Client: Which part of the target, a CBM-cenC domain-containing protein, does this minibinder cover?

Consultant: It covers a stretch near the N-terminus, where loops lead into an exposed strand, plus a few residues from the far end of the chain. Both the structures and the changes in binding are computed by a model, not measured.

Client: The target sequence is: MADITHGAWIKDGKAVDKVFSNGKQVYGRNLISGSYDFSFGGITNNSGGTIQKVTMDSGEVALHVIGTSNSSGFYRWFNFPTTGKYVISAEVKGTGIVSRLGWENWEDPEQMASMTPTNDWQRVSRTTSFNSKGYAFDFYGTMDVYVRFLKLEKGTTATPYSLAPEDILK

The starting binder, our first incumbent, is: SEEEEASRQALLARMKELFKKHGVLIVAEDGEVVDAAENPGKLFGSPELLLAAVANVLPDEIPELRRIYRRR

The predicted pose of the binder on its target:
């Protein structure tokens, strides 16, 4: 039996939305069912981006993303379940520069900024600056990178990757 | 088995202590705020799911908890 290292919090068969430890939020519910293996849909190539799913040795799926310009890569529209602020996060490694990583409407660096990857996984997050019913998430750049462990949470506090409860509850 | 059940009960007892120590509160999807120590056995269906969930919340405690629970 394989160990599950990115579990979700469940109480009486129902999802837990948040966990606090000593008054500090340490867990938020991942809203992306299928995030572990990118089995969710809607990832869309932009301006000649190349996107391939790659199963890592540890079992998760990463997206291998090759982009050739500041508009090259992928985007995915997220509809939020309630109007509010949201934070998306993911781990990224590779080469080049992810020149536009974040929520479309690029006036706020908390919402949209560049990211310089390295050979090690780095976790990056972006919040919406305003209450919203949805945003496109953009991932563009002159880059050759891998992306894993995408997590969407309500609020502005990004927490470590965890499975969506729906992926455990089935 | 009696050994596996004893390990499971030891794990739950230790988790209760740690949830109290760290003041762990949960917000359920219906908005209910619950003290995680108040019945940790109802939070998870198995010790493996418990450890996986807790690894993101109390990562420093995981090595001890894995020593308490041994999978057969």
């Amino acid at each position: 039996m394989a160990d599950i290292t990115h579990g979700a919090w469940i109480k009486d068969g129902k999802a837990v939305d948040k966990v606090f430890s000593n008054g500090k939020q340490v867990y938020g519910r991942n809203l992306i069912s299928g995030s572990y293996d990118f089995s969710f849909g809607g990832i869309t190539n932009n301006s000649g981006g190349t996107i391939q799913k790659v199963t890592m040795d540890s079992g998760e799926v990463a997206l291998h993303v090759i982009g050739t310009s500041n508009s090259s890569g992928f985007y995915r529209w997220f509809n939020f379940p309630t109007t509010g602020k949201y934070v998306i996060s993911a781990e990224v490694k590779g080469t080049g520069i992810v020149s536009r990583l974040g929520w479309e409407n690029w006036e706020d660096p908390e919402q949209m900024a560049s990211m310089t990857p390295t050979n090690d996984w780095q976790r990056v997050s972006r919040t919406t600056s305003f209450n919203s019913k949805g945003y496109a998430f953009d991932f563009y750049g002159t880059m050759d990178v891998y992306v894993r462990f995408l997590k969407l949470e309500k609020g502005t506090t990004a927490t470590p990757y965890s499975l969506a409860p729906e992926d455990i509850l089935k | 088995s009696e050994e596996e059940e004893a390990s499971r009960q030891a794990l739950l007892a230790r988790m209760k202590e740690l949830f109290k120590k760290h003041g762990v509160l949960i917000v359920a999807e219906d908005g209910e705020v619950v003290d995680a120590a108040e019945n940790p056995g109802k939070l998870f269906g198995s010790p493996e799911l418990l450890l996986a969930a807790v690894a993101n919340v109390l990562p420093d405690e995981i090595p001890e908890l894995r020593r308490i629970y041994r999978r057969r």

How do they meet?

Consultant: The binder's first strand pairs with the target's Asp17 to Phe20, while nonpolar binder side chains gather around the target's Trp9.

Client: Take L43Q/F44V/E48I/R66E. The binder's Leu43, Phe44 and Glu48 touch the target's Lys11, Trp9 and Met1, respectively; Arg66 has no lasting partner.

Consultant: Predicted binding is reduced. Gln43 reaches the target's Trp9 and hydrogen-bonds to the Ile10 backbone, Val44 moves to Ile10, and Ile48 and Glu66 meet Ile4. These contacts may not repay the loss of two large hydrophobic loop residues.

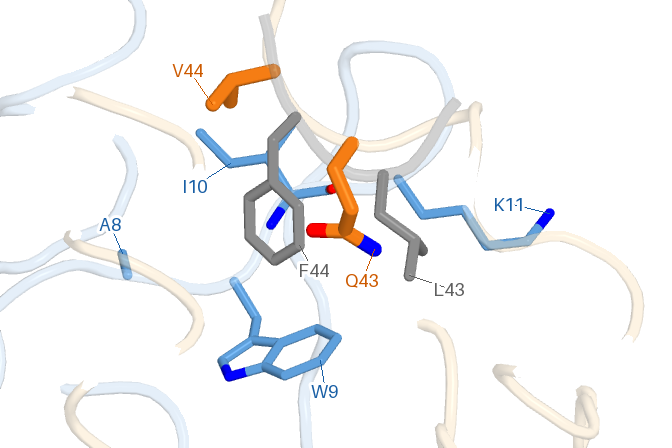
Binder substitutions F44V and L43Q near the target's Trp9, Ile10 and Lys11, with old side chains gray, new ones orange and target residues blue. These views use one predicted model apiece and draw its polar contacts as dashes; a bond that most other predictions lack is treated as absent in the text.

Client: What about F44L/A52T? Besides Phe44 on the target's Trp9, this changes helical Ala52, which contacts Ile4, Thr5 and the Gly7 backbone.

Consultant: The pair is predicted to be neutral. Leu44 rests against the target's Ile10 and bonds to its backbone, while Thr52 keeps Thr5 and Gly7 but loses Ile4. Gains and losses probably cancel.

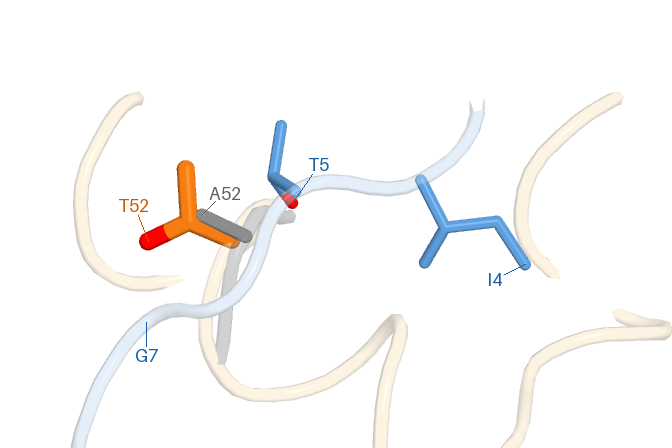
A52T beside the target's Ile4, Thr5 and Gly7.

Client: And L43F/V54S, where Leu43 lies against the target's Lys11 and Val54, in the third helix, against Trp9?

Consultant: This variant is expected to be a weaker binder. Phe43 touches both target residues, but Ser54 has no stable contact. A small polar side chain may suit this nonpolar cluster poorly.

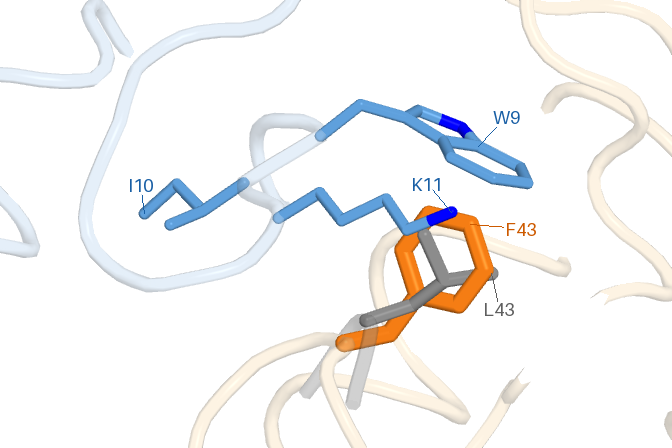
L43F with the target's Trp9, Ile10 and Lys11.

Client: N56D/V57D changes that helix too. Asn56 grazes the target around Gly7 and Pro160; Val57 sits against its Trp9, Val19 and Val26.

Consultant: It is predicted to destabilize the complex. The binder shifts, and neither aspartate holds a contact. Burying a charge in that hydrophobic patch is probably too costly.

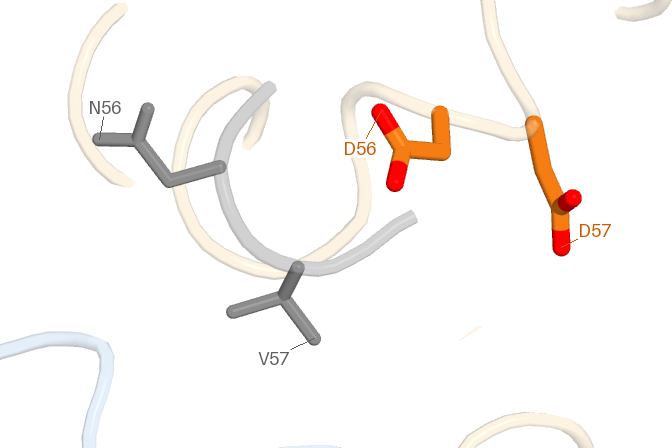
N56D and V57D, with the old binder laid onto the new pose.

Client: Consider H22Y/V27I/A53K/V57A. His22 hydrogen-bonds to the target's Ser21 and Asn22, and Val27 pairs with Asp17 and Lys18 while touching Phe20. Ala53 and Val57 both meet Trp9.

Consultant: Predicted binding is sharply reduced, and no reliable arrangement emerges. A long, charged lysine crowding the target's Trp9 is one suspect, but the substitutions cannot be separated.

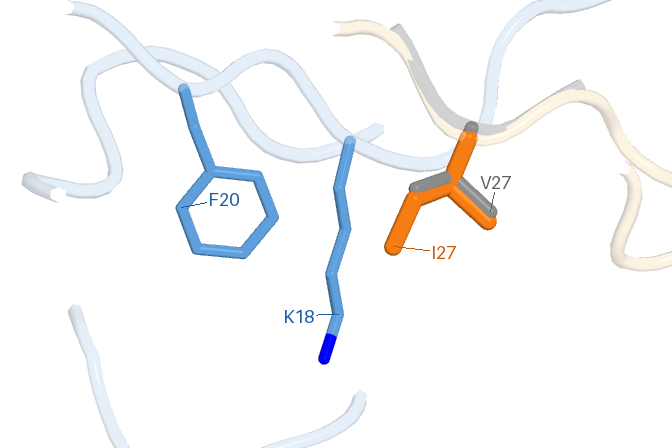
V27I near the target's Lys18 and Phe20.

Client: What does L25I/V27I do? Both sit in the pairing strand, with Leu25 bonded to the backbone of the target's Phe20.

Consultant: Predicted binding is essentially unchanged. The backbone bonds persist, and Ile27 still covers the target's Lys18 and Phe20. Isoleucine favors strands, so it likely does the same job.

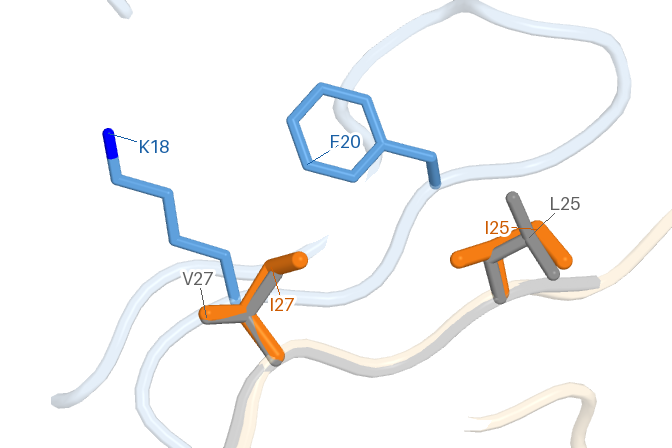
V27I and L25I alongside the target's Lys18 and Phe20.

Client: How about G23E/E29R/K42R/V57L? Gly23 brushes the target's Asn22, Glu29 forms a salt bridge with the target's Arg29, Lys42 bonds to the Asp12 backbone, and Val57 occupies the patch beside Trp9.

Consultant: The set is predicted to be strongly deleterious, leaving the binder's placement uncertain. Reversing the charge opposite the target's Arg29 could turn attraction into repulsion, though losing the loop glycine might also matter.

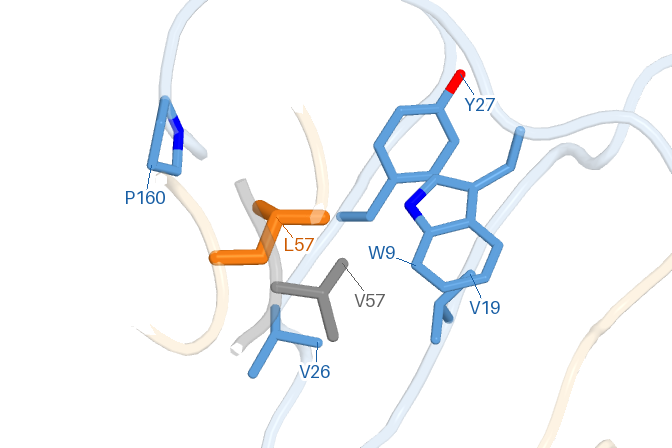
V57L among the target's Trp9, Val19, Val26, Tyr27 and Pro160.

Client: And V24A/E29Y/L43F/F44Y? Val24 skims the target's Trp9 and Val19, Glu29 pairs with its Arg29, and Leu43 and Phe44 contact Lys11 and Trp9.

Consultant: A much weaker binder is expected, with no trustworthy pose. Tyrosine cannot make the salt bridge, and alanine may leave a cavity, but neither explanation is isolated.

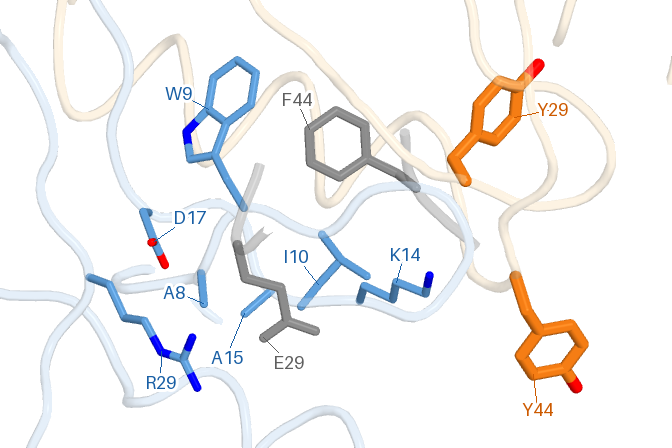
F44Y and E29Y near the target's Trp9 and Arg29, with the variant laid onto the earlier pose.

Client: Take L25E/F44L/L49M/L58K. Leu25 pairs with the target's Phe20, Phe44 touches Trp9, Leu49 meets Ile168, and Leu58 hardly reaches Ser21.

Consultant: This is predicted to destabilize the complex severely, and no dependable structure results. Leu44 was tolerated earlier, so I suspect the two leucines replaced by charges, which might unsettle the binder's own fold.

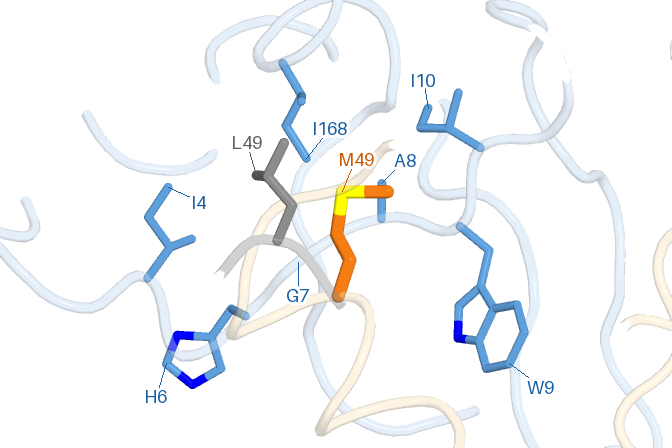
L49M near the target's Ile4, Trp9 and Ile168, with the variant laid onto the earlier pose.

Client: What about K21H/V27S/V34D/A52V? Lys21 grazes the target's Asn22, Val27 covers Lys18 and Phe20, Val34 touches Lys11, and Ala52 bonds to Gly7.

Consultant: Together they are predicted to be deleterious. His21 stays peripheral, and Asp34 gains a salt bridge with the target's Lys11. However, Ser27 keeps only backbone bonds and Val52 loses the bond to Gly7, which may outweigh that gain.

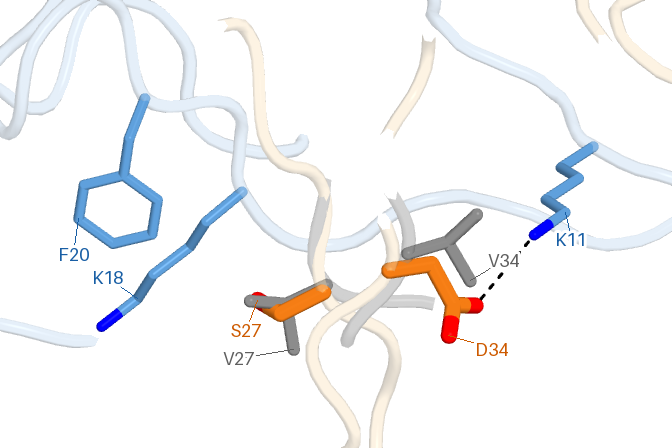
V27S and V34D with the target's Lys11, Lys18 and Phe20.

Client: A53R/V54K changes two residues lying against the target's Trp9, to which Ala53 also hydrogen-bonds through its backbone.

Consultant: Predicted binding is greatly reduced. The binder moves, Arg53 finds no lasting partner, and Lys54 only brushes the target's Ile4. Long, charged side chains probably cannot fit where this helix approaches the tryptophan.

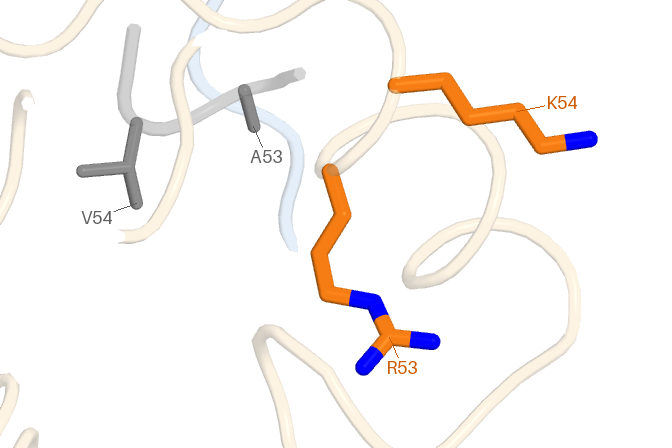
A53R and V54K, with the old binder laid onto the new pose.

Client: And H22Q/L25S? Their backbones bond to the target's Ser21 and Asn22, and to Phe20, respectively.

Consultant: The variant is expected to be a weaker binder. All those bonds survive, so the contacts offer no explanation. Serine might support the binder's strand less well than leucine.

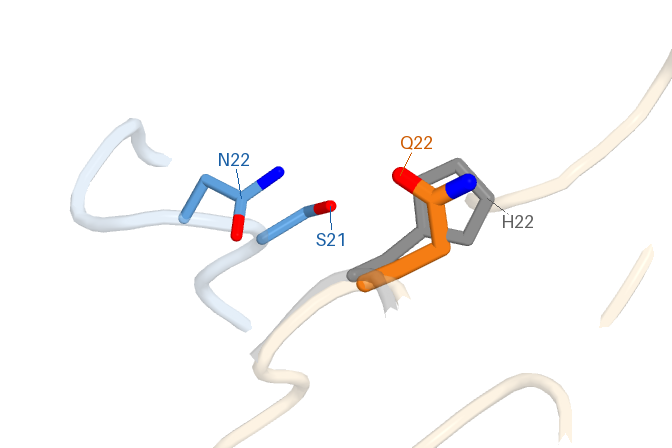
H22Q beside the target's Ser21 and Asn22.

Client: How does A28N/V54S fare? Ala28 lightly touches the target's Ala15 to Asp17, and Val54 contacts Trp9.

Consultant: It is predicted to destabilize the complex. Asn28 adds no firm contact, and Ser54 scarcely reaches the tryptophan. Both variants with Ser54 lose ground, suggesting it is unfavorable, though it never appears alone.

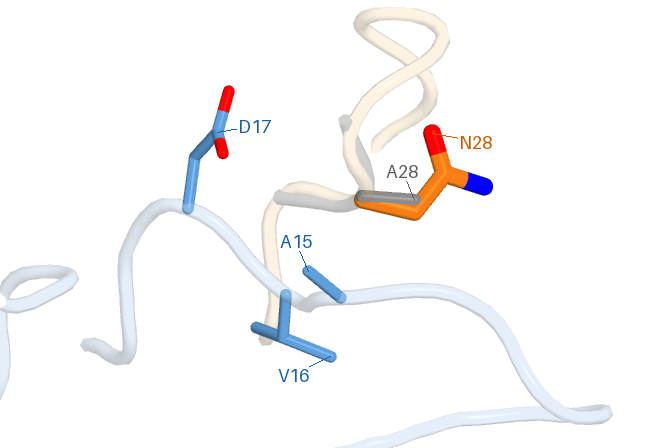
A28N near the target's Ala15, Val16 and Asp17.

Client: Consider A28G/V57A, shrinking Ala28 near the target's Ala15 and Val57 on its Trp9, Val19 and Val26.

Consultant: Predicted binding is improved, making this the incumbent. Gly28 stays marginal, and Ala57 keeps the target's Trp9 and Val26 but loses Val19. The binder's Asn56 now hydrogen-bonds to Trp9 and touches Tyr27. Smaller side chains may let the helix settle differently, although the binder's Ile26 loses some packing.

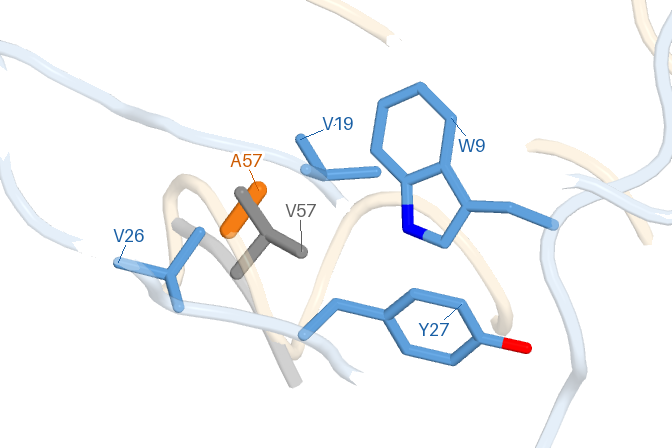
V57A among the target's Trp9, Val19, Val26 and Tyr27.

Client: What about adding S7A/P40L? Both lie in binder helices, without steady contact with the target.

Consultant: The pair is predicted to be beneficial and is carried forward. Neither new residue engages the target, but the binder's Asn39 and Lys42 now rest against its Lys11, despite the lysines' like charges. The effect is probably indirect, since alanine and leucine generally favor helices.

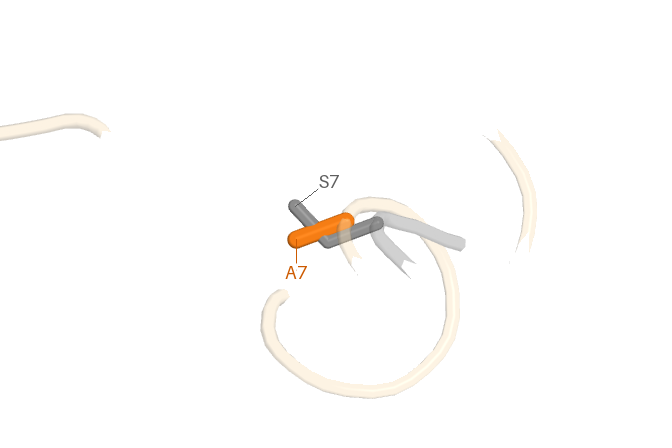
S7A, with no target residue close enough to be drawn.

Client: On that background, take V24L/V27E/N56A/A57V. Val24 now touches the target's Ser21, and Val27 covers Lys18 and Phe20. Asn56 bonds to Gly7 and Trp9, while Ala57 meets Trp9 and Val26.

Consultant: This is expected to be a stronger binder and becomes the incumbent. Leu24 extends to the target's Trp9, and the restored Val57 adds Tyr27. Glu27 loses Phe20 but keeps the strand pairing and lies against Lys18, whose charge may suit it. Ala56 gives up the hydrogen bonds. Better nonpolar packing plausibly compensates, though no single substitution can be credited.

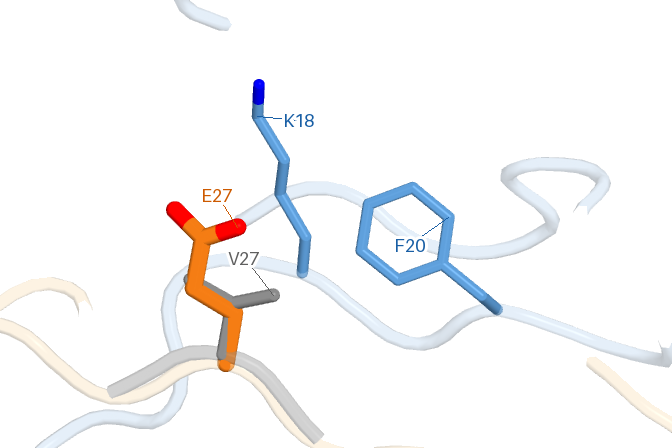
V27E beside the target's Lys18 and Phe20.

Client: Which design is best overall?

Consultant: That last incumbent, which carries S7A/V24L/V27E/A28G/P40L/N56A. Its predicted binding is much improved over the start, and its interface is modelled with confidence.

Its sequence is: SEEEEAARQALLARMKELFKKHGLLIEGEDGEVVDAAENLGKLFGSPELLLAAVAAVLPDEIPELRRIYRRR

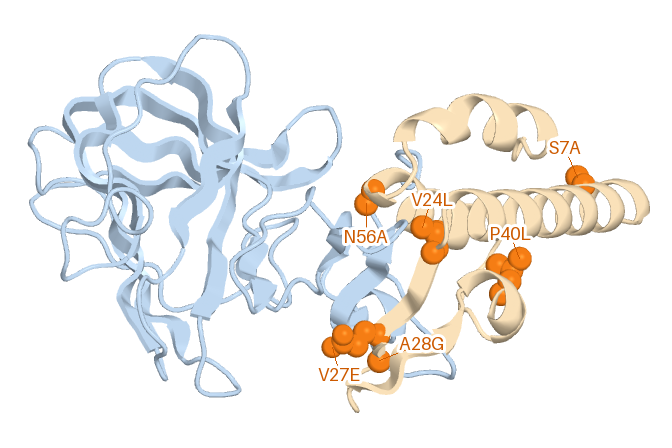
The final complex, with the target pale blue, the binder pale orange and side chains that differ from the start as orange spheres.

Client: So what does this target want from a binder?

Consultant: The predictions favor a nonpolar cradle for the target's Trp9, formed by the binder's Phe19, Leu24, Ile26, Leu43, Ala53 and Val57. Position 53 appears to need a small side chain, and 57 a compact hydrophobic one, alanine or valine. The binder's Phe44 and Leu49 extend the hydrophobic contact to the target's Ile10, Ile168 and Ile4.

They also favor backbone pairing from binder positions 25 and 27 to the target's Asp17, Lys18 and Phe20. Leucine or isoleucine suits 25, while 27 accepts valine, isoleucine or glutamate. An acidic residue at 29 complements the target's Arg29, and helix-friendly residues away from the interface may help.

They disfavor charges at binder positions 53, 54 and 57, serine at 54, polar residues at 25, and loss of the salt bridge at 29. Since these substitutions all came in groups, each preference remains an inference.